The target was Cupin, from Pseudomonadota.

Target sequence: MRKSIRSRTFLTGAAALTLLVTTSSPVLADDGAAVEVLRTEELPGIPGKEAVMLTVTYPPGGSSMPHRHDAHVFVYVLEGSVVMQVDGEEPVTLRRGQTFHEKPSDVHRRSANASGTEPAKFLVFIVKDKGAPVSRPAE

Starting antibody Fv, numbered sequentially along each chain: VH: QITLKESGPTLVKPTQTLTLTCTFSGFSLDDPFVFLSWIRQPPGKALEWLASIFSLDYKLYNPSLKSRLTVTKDTSKNQVVLTMTNMDPVDTATYYCARKYGFKDLYWGQGTLVTVSS VL: DIQMTQSPSSLSTSVGDRVTITCRASQDIITSLAWYQQKPGKAPKLLIYDASNLASGVASRFSGSGSGTDFTFTISSLQPEDVATYFCQQLSRSPYTFGQGTKLEIK

A model of the two together, with the target as the first chain:
Amino acid sequence: MRKSIRSRTFLTGAAALTLLVTTSSPVLADDGAAVEVLRTEELPGIPGKEAVMLTVTYPPGGSSMPHRHDAHVFVYVLEGSVVMQVDGEEPVTLRRGQTFHEKPSDVHRRSANASGTEPAKFLVFIVKDKGAPVSRPAE
Amino acid sequence: QITLKESGPTLVKPTQTLTLTCTFSGFSLDDPFVFLSWIRQPPGKALEWLASIFSLDYKLYNPSLKSRLTVTKDTSKNQVVLTMTNMDPVDTATYYCARKYGFKDLYWGQGTLVTVSS
Amino acid sequence: DIQMTQSPSSLSTSVGDRVTITCRASQDIITSLAWYQQKPGKAPKLLIYDASNLASGVASRFSGSGSGTDFTFTISSLQPEDVATYFCQQLSRSPYTFGQGTKLEIK
């Protein structure tokens, strides 16, 4: 009789390094989006700038308010599908593995899960002015 | 469990400054996509958005009222404060704070009625 | 500012009837529109978000449609507990303006 239990591979550990990782406050689970900051780095070769990596998870039907970043923003879809629309442009639907770019002047008019039944998740990489917010509401 | 509650005076005189506090729990204003809004409703009339505050003290104000409004936060107390100067009887309304995250605006305070009269 | 014009301002109809309320935006808001129900003395309750999506825990008799500037809210079969004032709100551009409301009553 075949066992359906997954075999666990035990990795013998490397020496543990004590890493202090600071994360932004997580958003509590609800009907809205969840944002997790993975990394923030100063960019010594680009004075006055910093980079942020974060993920956004949309529950089914989830979305963000219209917003802007005043930064270069790169999106990579990890799971599900999302609708992205910059003001003045046609909306695009991005699925797993697809990317999107926002320029500093862009207004992100629509950002939403394309599915009413499945969650969506995407990675966001931002190059912004040091100390500026990751996003702000659009006018 | 997300909660919001408005507190402050229920009666002010014309020309006085109104100060209202929203005390909240269950979320952080450090989240870059969360914002807390102040919205008012005069008795029997439409709702009016007043202001919102985001992380790092970024703020939006209703242009028709911007010279009279100030929003500040105290993240150590989980509080956001609305200040509205030069109150007039037409500013009599129920004042709400609300937490928004995208288009789903599921978390409102109960509201507090502020009456402006001599 | 984007003005939201809601119609009708009041409506009186019978239990079981179909109810239709409209909102028109003065500028294109795509689908960035919410519908709220408000009962006396209470904060508004979200019914429909993003023009057509039913909010969590909201009865299926409520629906929304439209895009651009013209939006419709429908109650397919009016129930006694639906007596309330209904508002639309645009969420495309600040200030995030509301319609003036529709007071719904039962004959």

All structures and binding outcomes were computed, and none was checked by experiment.

## Trial 1: Heavy-chain Y101I

With Y101I in CDR-H3, the antibody was predicted to bind far more weakly than its parent, the starting design. Heavy-chain Tyr101 had rested against target Gly32 and Ala33 and hydrogen-bonded to the Ala33 backbone. The variant could not be placed reliably, but isoleucine's branching close to the backbone may have suited this loop poorly.

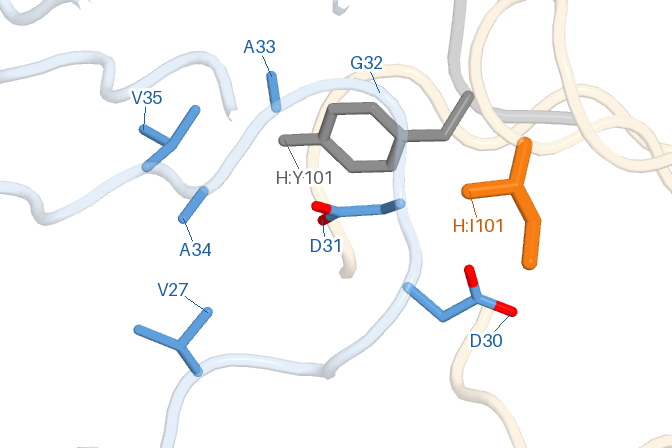
Heavy-chain Y101I, with the old side chain gray, the new one orange, and target residues including Gly32 and Ala33 blue. In every panel, a dashed line is a polar contact in that particular model; the discussion ignores those that don't recur across predictions.

## Trial 2: Heavy-chain Y101E

Y101E was also predicted to bind much more weakly than the parent, and gave no dependable pose. Glutamate would have brought negative charge near target Asp30 and Asp31, making repulsion a plausible cause.

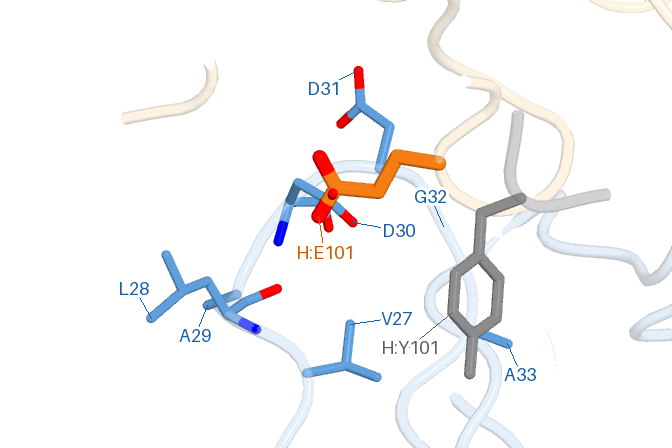
Heavy-chain Y101E laid onto the parent's pose, with target Val27 through Ala33.

## Trial 3: Light-chain D50P

D50P in CDR-L2 made predicted binding far weaker. Light-chain Asp50 had formed a salt bridge with target Arg110. Proline lacks that charge and also constrains the backbone, and without a trustworthy pose the two effects could not be separated.

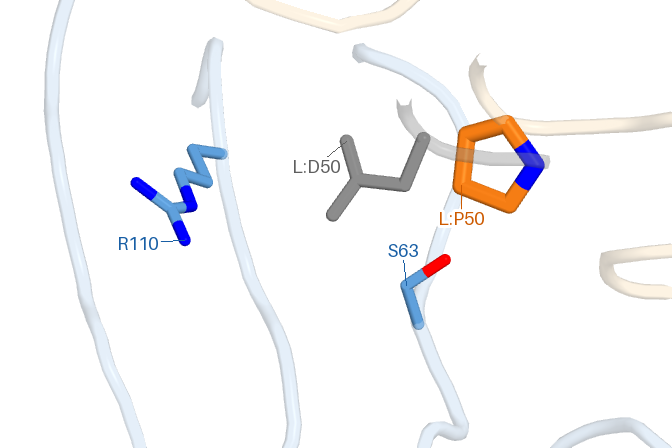
Light-chain D50P with target Ser63 and Arg110.

## Trial 4: Heavy-chain F35L + light-chain Y49Q + L91S

Together, heavy-chain F35L + light-chain Y49Q + L91S gave a variant predicted to bind far more weakly. Heavy-chain Phe35 (CDR-H1) and light-chain Leu91 (CDR-L3) had both touched target Met65, while light-chain framework Tyr49 lay against target Gly61 and hydrogen-bonded to its backbone. Less hydrophobic cover for Met65 may have mattered, but the pose was uncertain and no mutation was tested alone.

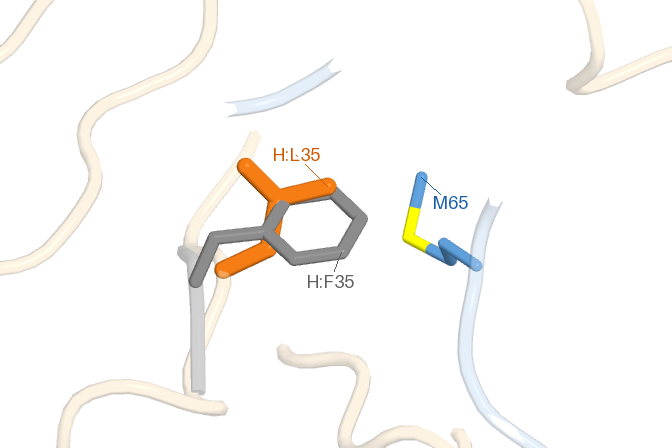
Heavy-chain F35L with target Met65.

## Trial 5: Heavy-chain L106F + light-chain Y96F

Heavy-chain L106F + light-chain Y96F sharply weakened predicted binding. Heavy-chain Leu106 (CDR-H3) had made no lasting target contact, and light-chain Tyr96 (CDR-L3) had leaned on target Met65. No reliable complex emerged, and because phenylalanine retains tyrosine's ring, the parent's contacts did not explain so large a loss.

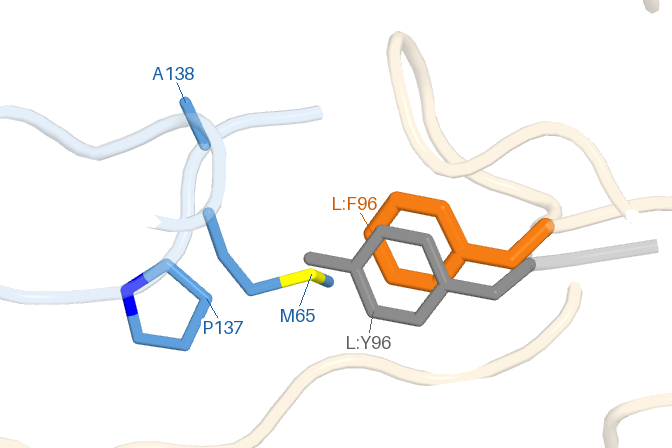
Light-chain Y96F with target Met65, Pro137 and Ala138.

## Trial 6: Heavy-chain P32E + Y101G + D105S

The P32E + Y101G + D105S variant was predicted to bind more tightly and became the parent. In a shifted pose, heavy-chain Ser105 (CDR-H3) hydrogen-bonded to target Asp30 and Asp31, whereas Asp105 had made no stable contact. Heavy-chain Gly101 only grazed the target. Heavy-chain Glu32 (CDR-H1) gave up proline's contacts with target Val35, Val134 and Ser135 and sat near the like charge of target Asp30.

Heavy-chain Asp31 and Phe33 also gained backbone-to-backbone hydrogen bonds with target Val35 and Ala33, respectively. Glycine may have let CDR-H3 settle differently while serine offered the acidic loop a donor, but neither contribution was isolated.

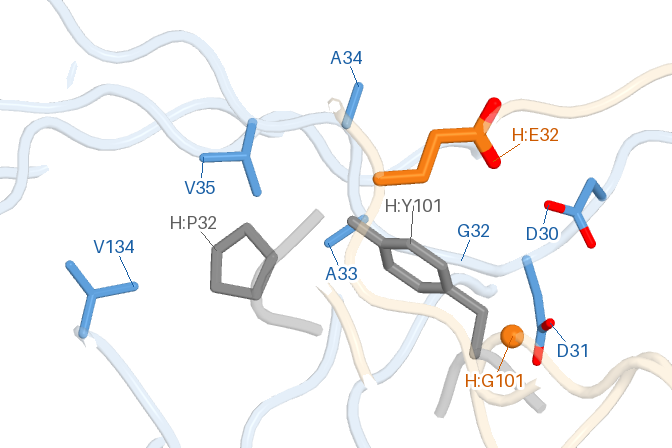
Heavy-chain Y101G and P32E with target Asp30 through Val35, and Val134.

## Trial 7: Heavy-chain F54P

Against the new parent, F54P in CDR-H2 was predicted to bind far more weakly. The ring of heavy-chain Phe54 had covered target Ser135, Arg136 and Pro137. The variant's placement was unresolved, but proline probably sacrificed that packing and may also have distorted the backbone.

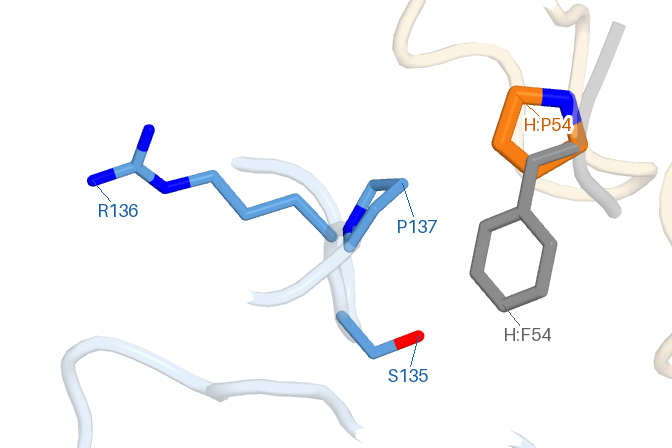
Heavy-chain F54P with target Ser135, Arg136 and Pro137.

## Trial 8: Heavy-chain F54G

F54G led to weaker predicted binding. Glycine kept no consistent target contact, the pose moved, and heavy-chain Asp31 and Phe33 lost their backbone hydrogen bonds to the target. New contacts, including heavy-chain Leu56 with target Pro133, apparently did not make up for the missing ring.

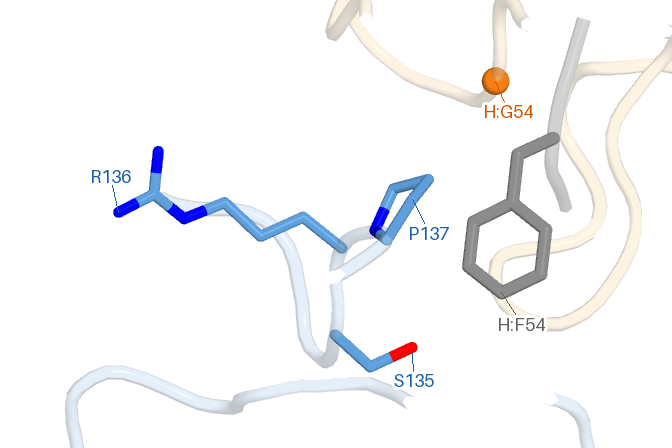
Heavy-chain F54G with target Ser135, Arg136 and Pro137.

## Trial 9: Light-chain I30F

With I30F in CDR-L1, the antibody was predicted to bind more tightly, and the mutation was carried forward. Both side chains lay against Arg109 on a target strand, where an aromatic face may have better suited the flat, positive guanidinium group. Light-chain Arg93 also gained a hydrogen bond to the backbone of target Glu139, while light-chain Ser92 lost its backbone bond to Arg109.

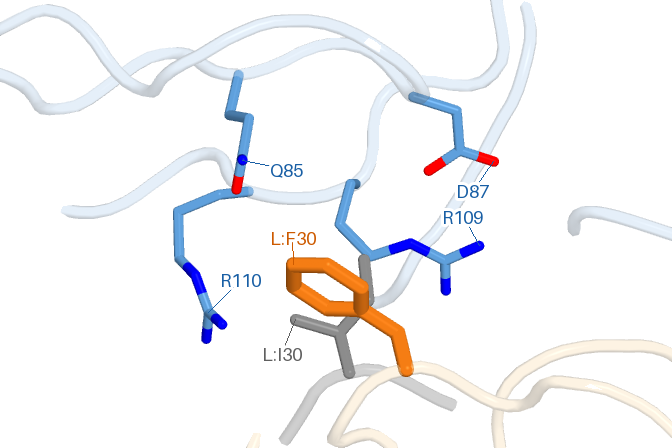
Light-chain I30F with target Gln85, Asp87, Arg109 and Arg110.

## Trial 10: Heavy-chain G102K + light-chain R93W

The pair heavy-chain G102K + light-chain R93W was predicted to bind much more weakly. The backbone of heavy-chain Gly102 (CDR-H3) had hydrogen-bonded to target Asp31. Light-chain Arg93 (CDR-L3) had engaged target Glu139, despite lying near positive Arg109. Either larger side chain could have crowded the interface, but there was no credible pose to judge from.

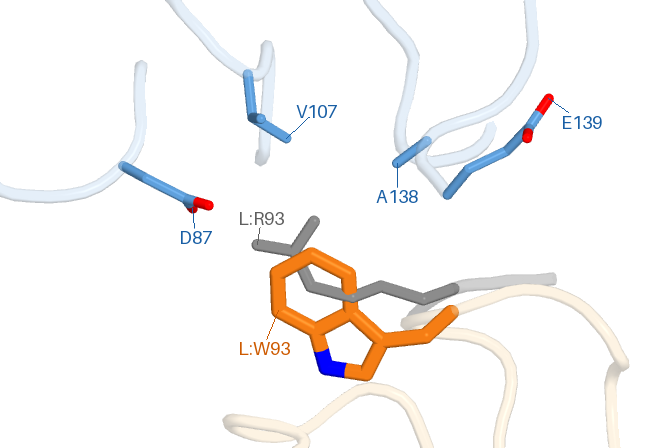
Light-chain R93W laid onto the parent's pose, with target Asp87, Val107, Ala138 and Glu139.

## Trial 11: Heavy-chain F54L

F54L was predicted to bind more weakly than the parent. Leucine still reached target Pro137 but no longer met Ser135 or Arg136. Taken with proline and glycine, this suggested that the target loop favored a broad aromatic surface over hydrophobicity alone.

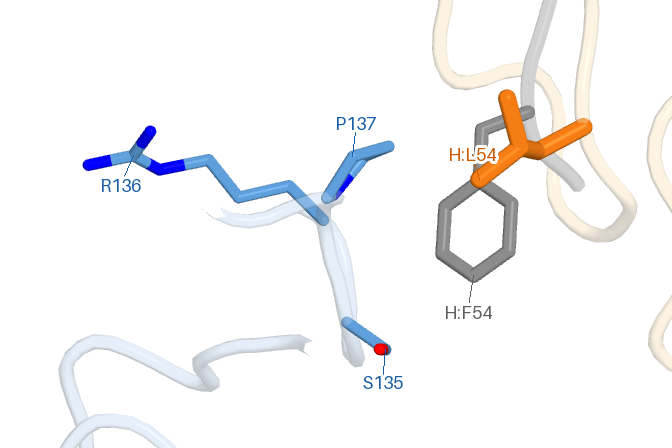
Heavy-chain F54L with target Ser135, Arg136 and Pro137.

## Trial 12: Heavy-chain F103L

F103L in CDR-H3 tightened predicted binding and entered the parent. Heavy-chain Leu103 kept the backbone hydrogen bonds to target Asp31 and Ser63, while its packing moved from Met65 and Pro66 to Ser63 and Met65. Light-chain Tyr96 regained contact with Met65, so the smaller side chain may have allowed a closer fit around the methionine. The gain came despite loss of the salt bridge between light-chain Asp50 and target Arg110.

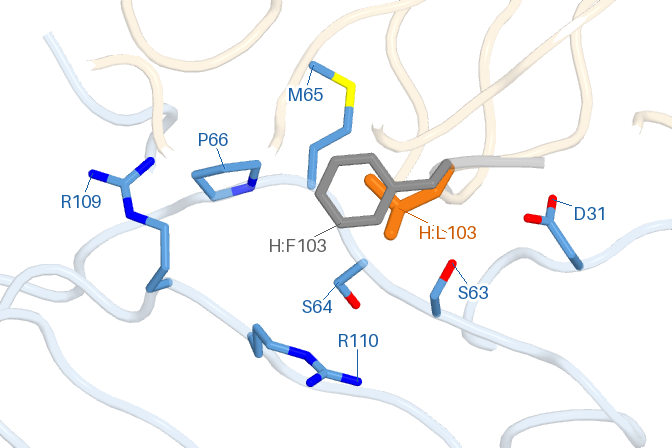
Heavy-chain F103L with target residues including Asp31 and Ser63 through Pro66.

## Trial 13: Heavy-chain E32L

E32L in CDR-H1 left predicted binding about unchanged and was not kept. Leucine removed the like-charge pairing with target Asp30 and touched target Val35, but heavy-chain Asp31 and Phe33 lost their backbone hydrogen bonds to the target. These effects may have cancelled.

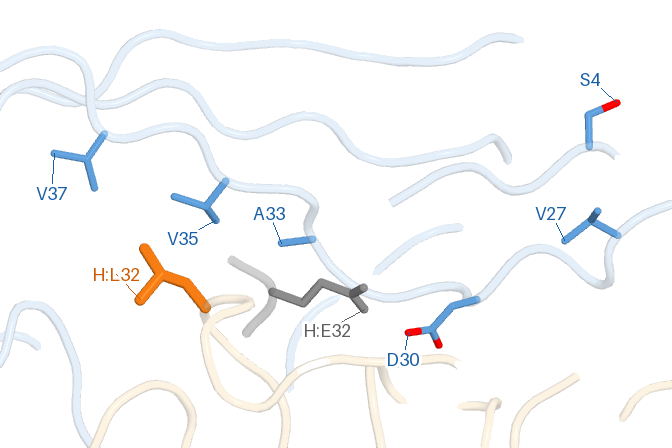
Heavy-chain E32L with target residues including Asp30, Ala33 and Val35.

## Trial 14: Heavy-chain K100R + light-chain S92I + Y96T

With heavy-chain K100R + light-chain S92I + Y96T, the design was predicted to bind far more weakly. Heavy-chain Arg100 (CDR-H3) touched target Met65 as lysine had. In CDR-L3, light-chain Ile92 traded a hydrogen bond to target Arg109 for packing, and Thr96 lost tyrosine's contact with Met65. Heavy-chain Phe35 lost Met65 as well. Uncovering the methionine was a plausible cost, although no single mutation could be blamed.

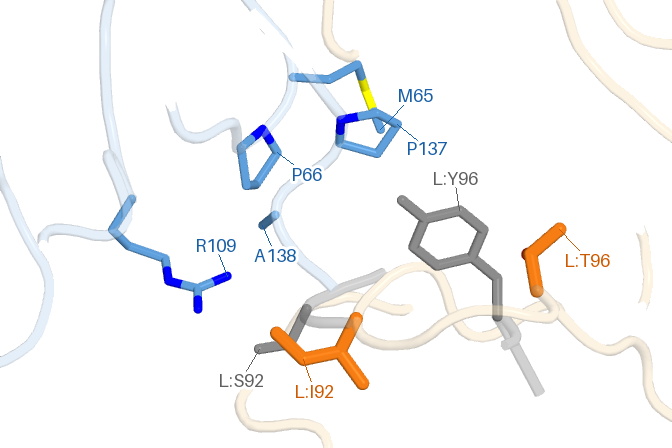
Light-chain S92I and Y96T with target residues including Met65 and Arg109.

## Trial 15: Heavy-chain F33V + R99I

F33V + R99I was predicted to bind about as tightly as the parent, which was retained. Heavy-chain Val33 (CDR-H1) preserved the backbone bond to target Ala33 and the packing with Ala33 and Val35, but fell short of Val134 and Ser135. Heavy-chain Ile99 (CDR-H3) lost arginine's salt bridge to target Asp30. The pose shifted, bringing heavy-chain Phe54 against target Met65 and His67, which may have compensated.

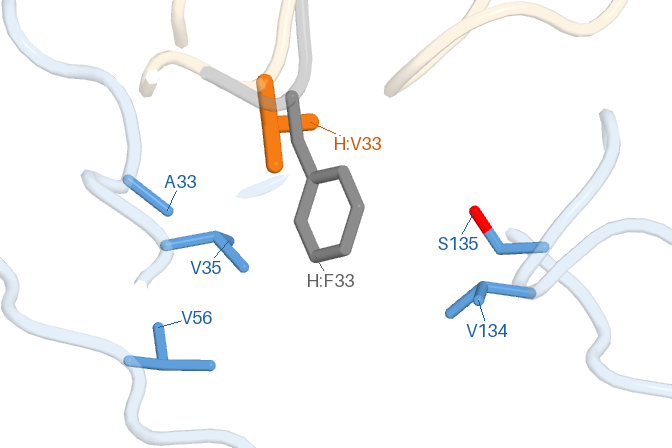
Heavy-chain F33V with target Ala33, Val35, Val56, Val134 and Ser135.

## Trial 16: Heavy-chain K104S + light-chain F30T

Heavy-chain K104S + light-chain F30T was predicted to bind more tightly, and both mutations were kept. Heavy-chain Ser104 (CDR-H3) retained the backbone bond to target Asp31 and replaced lysine's packing there with a side-chain hydrogen bond. Light-chain Thr30 (CDR-L1) lost the contact with target Arg109. Elsewhere, heavy-chain Phe54 reached target His67, and heavy-chain Ser55 hydrogen-bonded to target Ser135. A short hydroxyl donor plausibly suited the aspartate, but the gain could only be assigned to the pair.

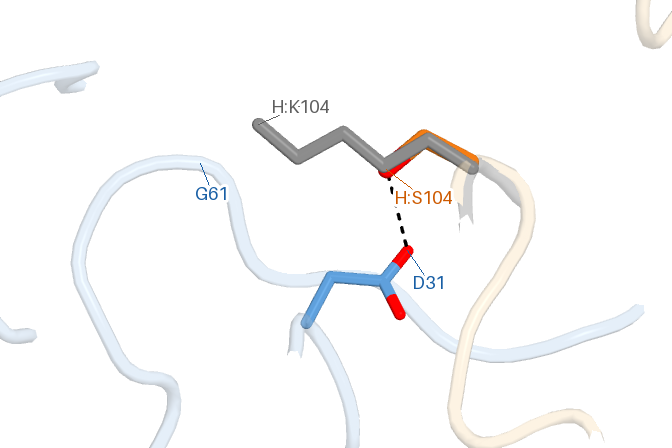
Heavy-chain K104S with target Asp31 and Gly61.

## The resulting design

The trial 16 variant was the best overall and was predicted to bind far more tightly than the start, with a confidently modeled interface. It carried heavy-chain P32E + Y101G + F103L + K104S + D105S and light-chain I30T.

Final sequence: VH: QITLKESGPTLVKPTQTLTLTCTFSGFSLDDEFVFLSWIRQPPGKALEWLASIFSLDYKLYNPSLKSRLTVTKDTSKNQVVLTMTNMDPVDTATYYCARKGGLSSLYWGQGTLVTVSS VL: DIQMTQSPSSLSTSVGDRVTITCRASQDITTSLAWYQQKPGKAPKLLIYDASNLASGVASRFSGSGSGTDFTFTISSLQPEDVATYFCQQLSRSPYTFGQGTKLEIK

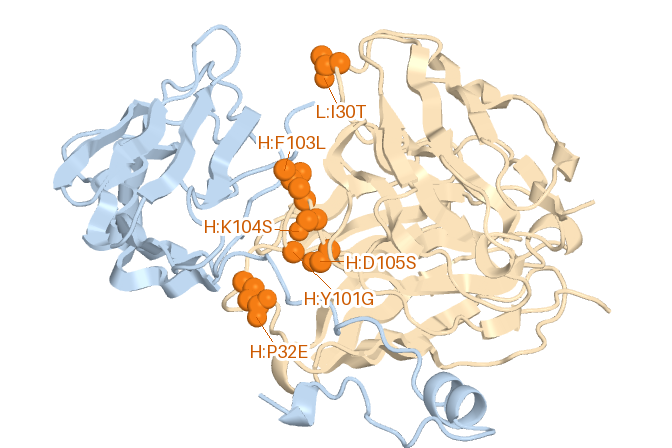
The whole final complex, with the target pale blue, the binder pale orange, and side chains that differ from the start as orange spheres.

## What the predictions favored

At the target's acidic Asp30 and Asp31, the predictions favored a CDR-H3 rich in small residues and hydrogen-bond donors. Heavy-chain Gly102, Leu103 and Ser104 bonded through their backbones, Ser104 and Ser105 through their hydroxyls, and Arg99 added a salt bridge. At heavy-chain position 101, glycine was part of a favored combination, whereas isoleucine and glutamate were strongly disfavored.

Target Met65 appeared to want nonpolar cover, supplied in the final model by heavy-chain Phe35, Phe54, Leu103 and the long side chain of Lys100. Leucine was preferred to phenylalanine at position 103. The target loop from Ser135 to Pro137 favored an aromatic ring at heavy-chain position 54, where every replacement weakened predicted binding, with heavy-chain Tyr58 and Leu60 alongside.

CDR-H1 paired backbones with target Ala33 and Val35 and seemed more tolerant of side-chain changes at heavy-chain positions 32 and 33. The light chain's direct role narrowed to Arg93 against target Glu139, although phenylalanine at light-chain position 30 had helped when tested alone. The predictions argued against proline at heavy-chain 54 or light-chain 50, against adding bulk at heavy-chain 102 and light-chain 93 together, and against the tested combinations that replaced heavy-chain Phe35 or light-chain Leu91 or Tyr96 around target Met65.